# Fitting an antibody to the Glossina 10 kDa heat shock protein

The surface covered by this antibody Fv is a patchwork of strands, short helices and loops on the mitochondrial 10 kDa heat shock protein of Glossina. Every structure and binding outcome described here is computed, not measured.

Target: MAANAIKKVMPMLDRILVQRAEPMTATEGGIVLPESARSKMMQGTVIAVGPGARNHQNEHITPLIKKGDQVLLPGYGGTRVKMEDGKEYIIFRESDILAKYE

Starting antibody: VH: QVQLVQSGAEVKKPGSSVKVSCKASGGSISNFLISWVRQAPGQGLEWMGGIFELFDILNYAQKFQGRVTITADESTSTAYMELSSLRSEDTAVYYCARARLIIKRKSGTVAYILDIWGQGTTVTVSS VL: QSALTQPASVSASPGQSITISCTGTSSDIGRYGGVSWYQQHPGKAPKLLIFDVSKRPSGVSHRFSGSKSGNTASLTISGLQAEDEADYYCASVATNFQSVFGTGTKVTVL

Here is the predicted structure of the unmutated complex.
């Protein structure tokens, strides 16, 4: 089904597969995003991580982001991946990640 | 792959201004938090300020408030730091660096990760 | 804005372990928690070693480890090697949502 198709989408190099998630409305005592910035951003869940970019020895450089991370990304860009489950999936570069939540 | 390339070395007289550029390749400057950090000869790293256009954030360290102006130009993917009323103690290497954030939702704490640095720009202020 | 306090220098022989302290306040390390560490060789730009107290980016040796207790963060270098001779800086976010660096520690390999 759609979940099985998603498991077979493996990003290459420095790409990550992200599922759109509901934006955080506020953080306790932390950074509060302006409403105007929220309209320019998306929050997502990392579904899959590519092996990383290759160095001069053709070895993959491990990305800092792992599967399951909650990340903040630009609201535009990335490559849309349409799946049968109707949920929005997007491929970004790891370098596109603005922040991650923990 | 994101890289930050800075403008070349400068020699300035006291009382003048310097404007250092920091060009980003491999990404849009508006998507980065760009920090400016300086280091006087034999001294430690000193944060000067930063800009994050996407969040409309512009912060200056109190020590430099009134003398530093940080801007960015998305069309050229370049950030700028201008320091005015130069003094001999402003002689330093000036770095730009990209920061990424880790936001701890429960505590609201934030970690800055300066994961990409420019090569540095030497500014010498002498009479 | 007060710098985070580090020892000015630390030295040890190859193969030994050293620990560099980074002491702040309840307004920075104690409140915001996230501490990063940077290595700087002479004439070079700083390089990220540790982020978020204890995490290593790709390519950083497992000989580098970080920890935090209260207002003090620590960087430990185990199995000290000649190439570890450098300056080391901690950094944190301050209460006013600004960055602050430590005073720096010169590590000498004897």

Numbering is sequential along each chain and follows no antibody scheme. Each candidate is made from, and compared with, the best so far: the working design.

## 1. Heavy-chain F55L + R105K + light-chain G33D

The starting antibody cannot be placed reliably on the target, so its original contacts are unknown. With these changes, the modelled antibody plausibly binds better and becomes the working design.

Heavy-chain Lys105 rests against target Met24, Tyr101 and Glu102, pairing backbones with Glu102. Heavy-chain Leu55 meets target Met41, while light-chain Asp33 makes no lasting contact. The backbone pairing may anchor CDR-H3, but no change is tested alone.

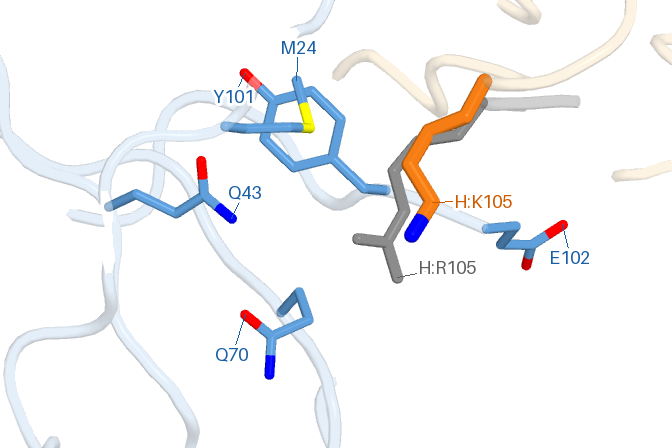
Heavy-chain R105K, old side chain gray and new orange, with target Met24, Tyr101 and Glu102 in blue. Here and below, any dashes link polar atoms that lie close in one sampled model; the text goes by what most predictions agree on, which may be fewer bonds.

## 2. Heavy-chain N31F + L54F + L101I

Heavy-chain Asn31 hydrogen-bonds to target Tyr76, and heavy-chain Leu54 touches target Lys40 and Met41. Heavy-chain Leu101 meets target Ala99 and pairs backbones with Lys100. Per the model, these changes probably boost affinity, and they are kept.

Both new rings, in CDR-H1 and CDR-H2, settle against target Pro74 and Leu98, suggesting better burial of a nonpolar patch. Heavy-chain Phe54 also reaches target Tyr76 and bonds through its backbone to Lys40, while heavy-chain Ile101 adds target Ile31.

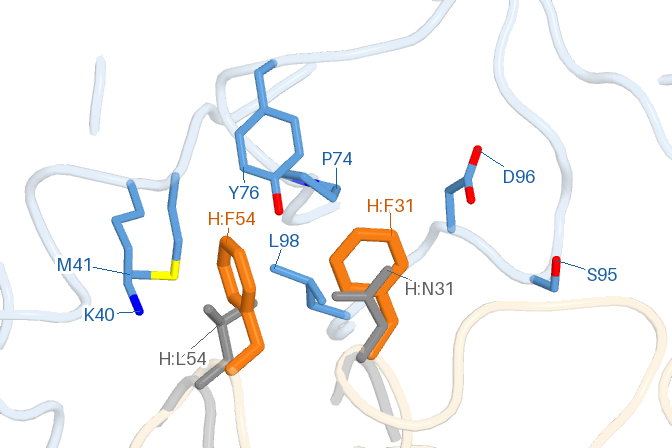
Heavy-chain L54F + N31F with target Lys40, Pro74, Tyr76 and Leu98.

## 3. Heavy-chain T109N + light-chain F97W

Heavy-chain Thr109 grazes target Gly29, and light-chain Phe97 lies against target Gly30. This variant is predicted to bind about as well as the working design, which stays.

The CDR-L3 tryptophan reaches target Ile31 and Leu33, but heavy-chain Leu55 loses that same leucine, so gain and loss may cancel. The asparagine remains peripheral.

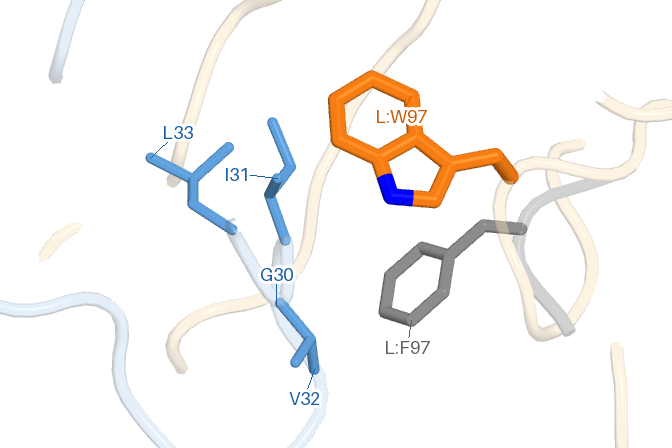
Light-chain F97W with target Gly30, Ile31 and Leu33.

## 4. Heavy-chain F54Y + K104N + K106R

Heavy-chain Phe54 covers the patch around target Pro74. Heavy-chain Lys104 forms a salt bridge with target Glu102, which heavy-chain Lys106 only brushes. With these changes, predicted binding is about the same, and they are dropped.

The tyrosine adds hydrogen bonds to the target backbone at Lys40 and Gly75, and the arginine pairs backbones with target Gly29. Losing the lysine's salt bridge may offset these gains.

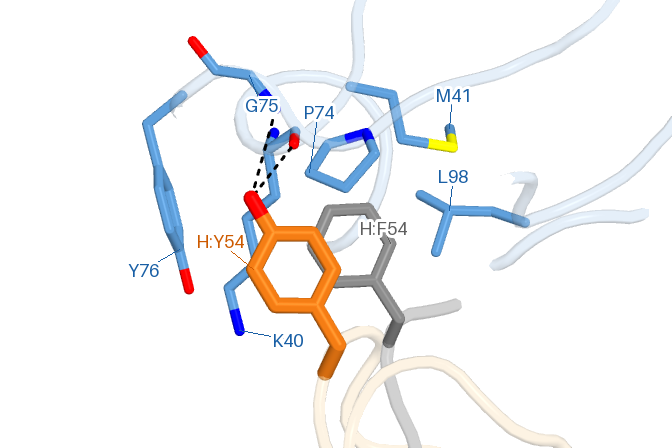
Heavy-chain F54Y with target Lys40, Pro74, Gly75 and Tyr76.

## 5. Heavy-chain F32Q + F54L + I101L

Heavy-chain Phe32, Phe54 and Ile101 touch target Ser95, the Pro74 patch and Ile31, respectively. Per the model, this candidate probably lowers affinity sharply, and it is discarded.

The glutamine bonds to the backbone of target Ser95. The restored leucines lose the bond to target Lys40 and the Ile31 contact. A leucine may cover the patch less fully than a ring, though any of these changes could contribute.

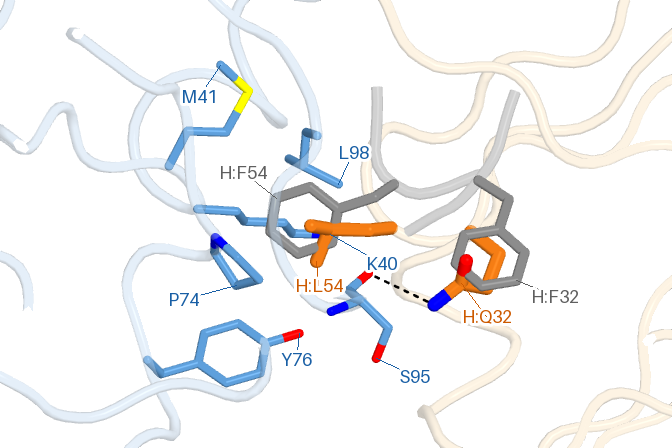
Heavy-chain F54L + F32Q with target Lys40, Pro74, Tyr76 and Ser95.

## 6. Heavy-chain D56E + light-chain P57A

Heavy-chain Asp56, in CDR-H2, hardly reaches target Pro34, Ser36 and Ala37, and light-chain Pro57 skims target Leu64. This variant is a stronger predicted binder and becomes the working design.

The glutamate lies against target Pro34 and Ala37, hydrogen-bonds to Ser36 and forms a salt bridge with Lys40. Its extra methylene likely brings the charge within reach. The alanine makes no stable contact, but neighboring light-chain Ser58 now bonds to the backbone of target Thr62, so either change may help.

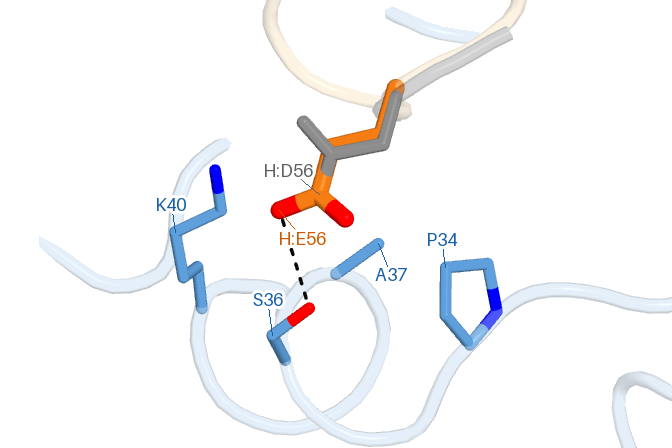
Heavy-chain D56E with target Pro34, Ser36, Ala37 and Lys40.

## 7. Heavy-chain I102V + I103L + T109P

Heavy-chain Ile102 touches target Glu102, and heavy-chain Ile103 nestles among target Gly29, Ile31, Ala99 and Tyr101. Heavy-chain Thr109 grazes target Gly29. With these changes, the antibody is expected to bind far worse, so none is kept.

The valine adds target Lys100, but the leucine loses Ala99, and heavy-chain Lys105 loses its backbone pairing. Altered branching or the rigid proline may distort CDR-H3 along the target's last strand.

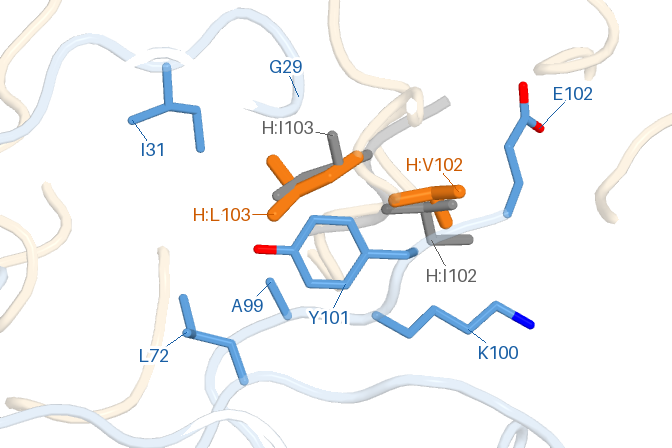
Heavy-chain I103L + I102V with target Ile31, Ala99, Tyr101 and Glu102.

## 8. Heavy-chain I103F + light-chain D52W

Heavy-chain Ile103 occupies that same niche, while light-chain Asp52 sits near the like-charged target Glu102. Per the model, the pair probably lowers affinity greatly and is rejected.

The tryptophan hydrogen-bonds to target Glu102, but heavy-chain Lys104 loses its salt bridge there. The phenylalanine trades target Gly29 for Thr27. Either bulky ring may crowd this region.

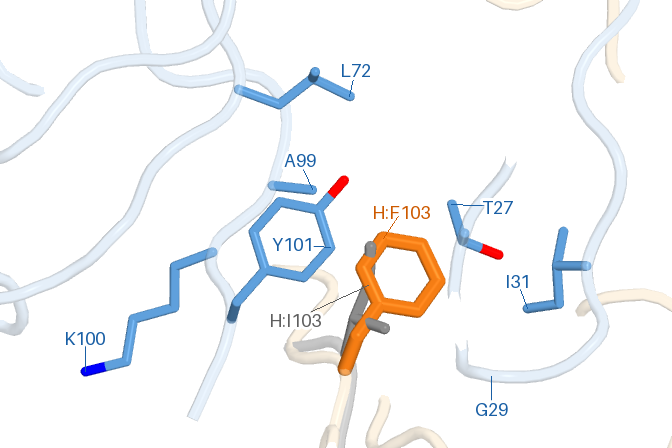
Heavy-chain I103F with target Thr27, Ile31, Ala99 and Tyr101.

## 9. Heavy-chain R100D + K105H + V110S

Heavy-chain Arg100 touches target Leu64 and forms a salt bridge with Glu94. Heavy-chain Lys105 lies along target Tyr101 and Glu102, and heavy-chain Val110 meets target Ile31. This variant is a far weaker predicted binder and is dropped.

No reliable binding geometry remains. An acid facing target Glu94 plausibly causes repulsion, and the serine may give up nonpolar contact.

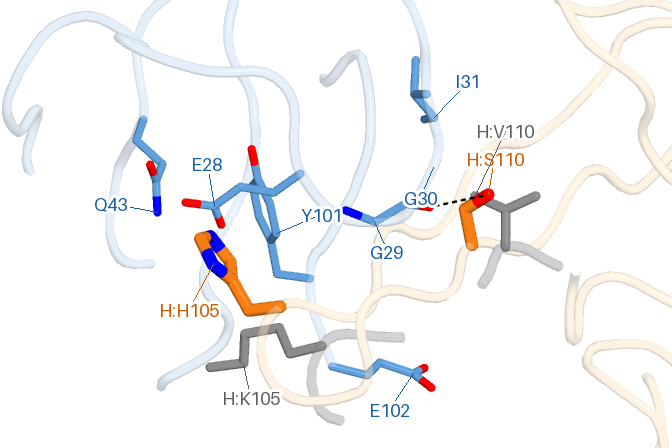
Heavy-chain K105H + V110S with target Ile31, Tyr101 and Glu102.

## 10. Heavy-chain F31Y + R98V

Heavy-chain Phe31 covers target Pro74, Asp96 and Leu98, while heavy-chain Arg98 brushes target Ser95. With these changes, the modelled antibody plausibly binds worse, so the working design stands.

The tyrosine keeps the same partners, the valine finds none, and heavy-chain Gln1 leaves target Ile61. These small shifts do not clearly explain the loss.

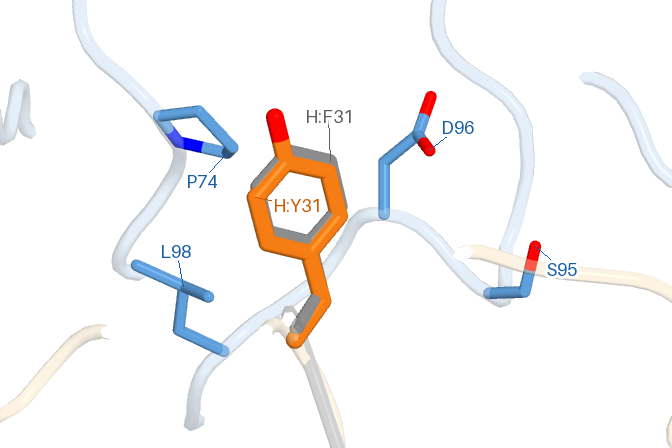
Heavy-chain F31Y with target Pro74, Asp96 and Leu98.

## 11. Heavy-chain R100Q + light-chain D52E + S58A

Heavy-chain Arg100 pairs with target Glu94, light-chain Asp52 neighbors target Glu102, and light-chain Ser58 bonds to target Thr62. Per the model, these changes probably cut affinity steeply, and they are discarded.

The salt bridge and hydrogen bond vanish, while the like charges remain close. Contact with target Leu64 and Thr62 survives, suggesting that it cannot substitute for the polar interactions.

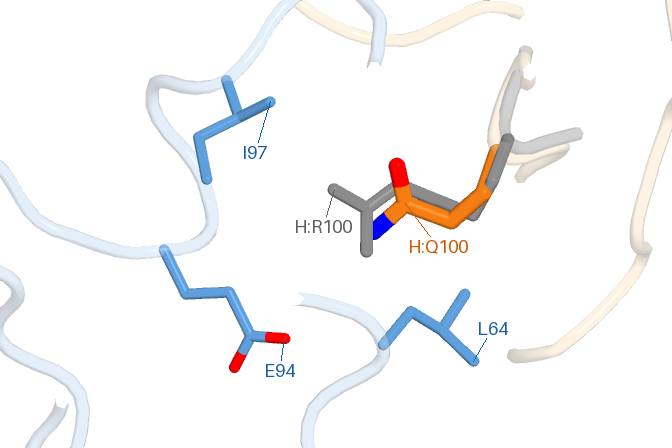
Heavy-chain R100Q with target Leu64, Glu94 and Ile97.

## 12. Heavy-chain G26L + F32V

In CDR-H1, heavy-chain Gly26 bonds through its backbone to target Ser95, which heavy-chain Phe32 also touches. This variant is a weaker predicted binder and is not kept.

Both positions largely release the serine, and heavy-chain Arg100 loses its salt bridge. The loop may need glycine's flexibility, the ring's reach, or both.

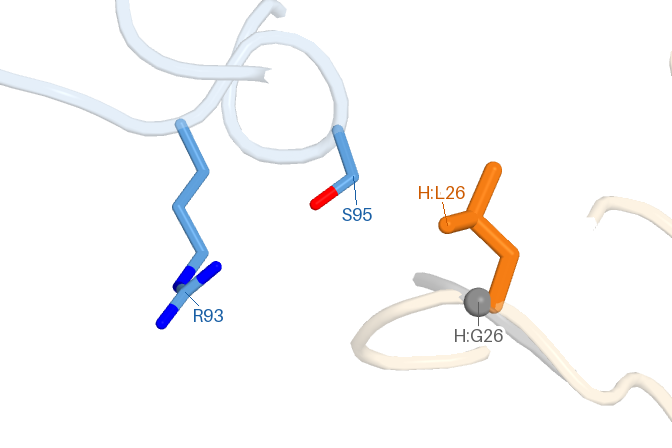
Heavy-chain G26L with target Arg93 and Ser95.

## 13. Heavy-chain F52N + K104R + K105M

Heavy-chain Phe52 touches target Leu98, and both lysines engage target Glu102. With these changes, the modelled antibody plausibly binds worse, and they are dropped.

The arginine preserves the salt bridge and the methionine the backbone pairing, but the asparagine loses target Leu98. Uncovering that leucine is a likely, unproven cause.

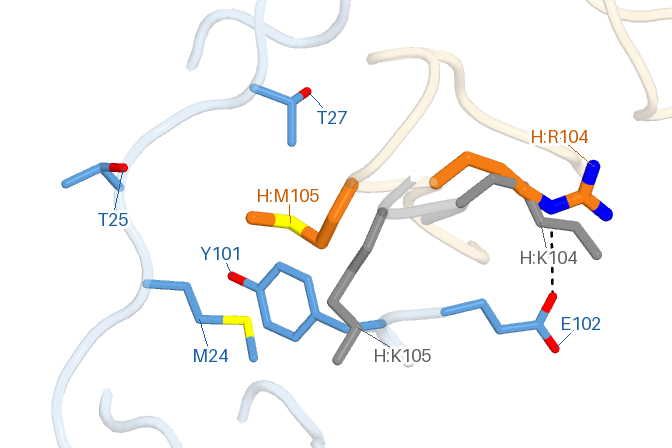
Heavy-chain K105M + K104R with target Met24, Thr27, Tyr101 and Glu102.

## 14. Heavy-chain S30A + G108K + light-chain N96P

Heavy-chain Gly108 pairs backbones with target Gly30, while the other two positions make no persistent contact. Per the model, this candidate probably boosts affinity, and it becomes the working design.

The lysine merely grazes target Gly30, the alanine and proline find no partner, and light-chain Ser58 gains target Ile61. The contacts leave this improvement largely unexplained.

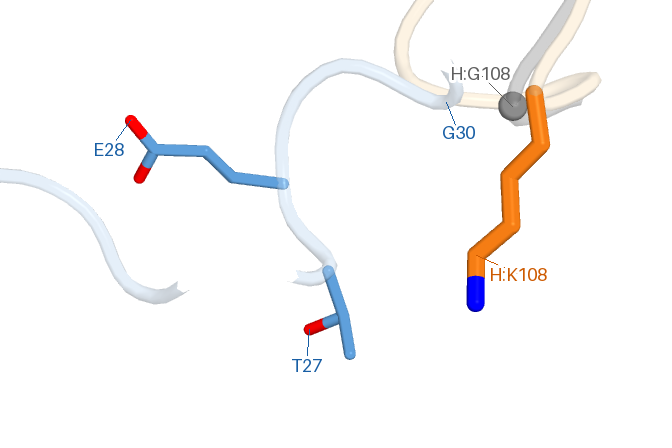
Heavy-chain G108K with target Thr27, Glu28 and Gly30.

## 15. Heavy-chain F54Y + L55M + light-chain F97M

Heavy-chain Phe54 covers the target's Pro74 patch, heavy-chain Leu55 touches target Leu33, and light-chain Phe97 meets target Ile31. This variant is predicted to be about equally effective, so the working design stays.

The tyrosine again bonds to the target backbone, and both new heavy-chain residues reach target Met41. Looser light-chain contact with target Ile31 may balance this.

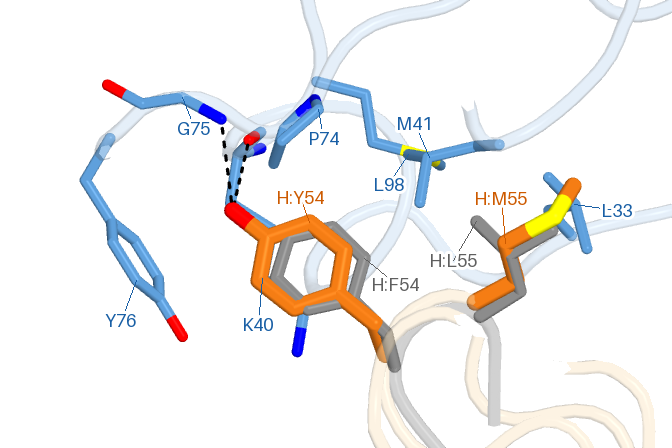
Heavy-chain F54Y + L55M with target Leu33, Lys40, Met41 and Gly75.

## The resulting design

Candidate 14 is the best overall: VH: QVQLVQSGAEVKKPGSSVKVSCKASGGSIAFFLISWVRQAPGQGLEWMGGIFEFLEILNYAQKFQGRVTITADESTSTAYMELSSLRSEDTAVYYCARARIIIKKKSKTVAYILDIWGQGTTVTVSS VL: QSALTQPASVSASPGQSITISCTGTSSDIGRYDGVSWYQQHPGKAPKLLIFDVSKRASGVSHRFSGSKSGNTASLTISGLQAEDEADYYCASVATPFQSVFGTGTKVTVL

It carries heavy-chain S30A + N31F + L54F + F55L + D56E + L101I + R105K + G108K and light-chain G33D + P57A + N96P. It is predicted to bind far better than the start, with moderate confidence in its interface.

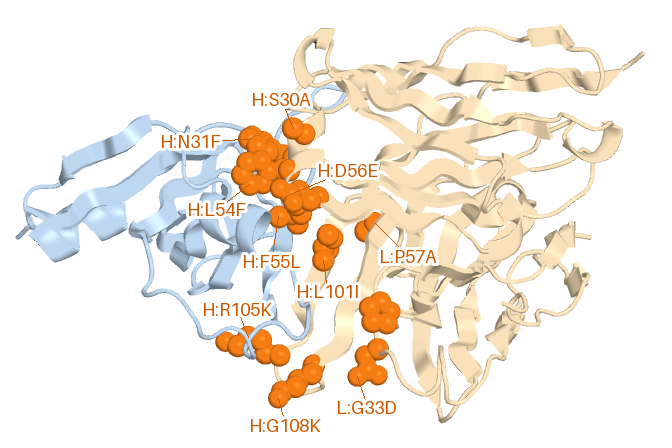
The final complex, target pale blue and binder pale orange, with side chains that differ from the start as orange spheres.

## What this target wants

The predictions favor a CDR-H3 that pairs backbones with target Lys100 and Glu102 through heavy-chain Ile101, Ile103 and Lys105. They also favor positive charges at heavy-chain 104, facing target Glu102, and probably heavy-chain 100, although its salt bridge to target Glu94 is absent from the final model.

Around target Pro74 and Leu98, they favor aromatic rings at heavy-chain 31, 52 and 54, with tyrosine apparently tolerated at 54. At the edges, they prefer heavy-chain Glu56 reaching target Lys40, heavy-chain Gly26 and Phe32 beside target Ser95, and light-chain Ser58 bonding to target Thr62.

They disfavor reshaping heavy-chain Ile103, removing the charge of heavy-chain Arg100, or swapping the heavy-chain rings for smaller side chains. Each preference is inferred from changes made in groups.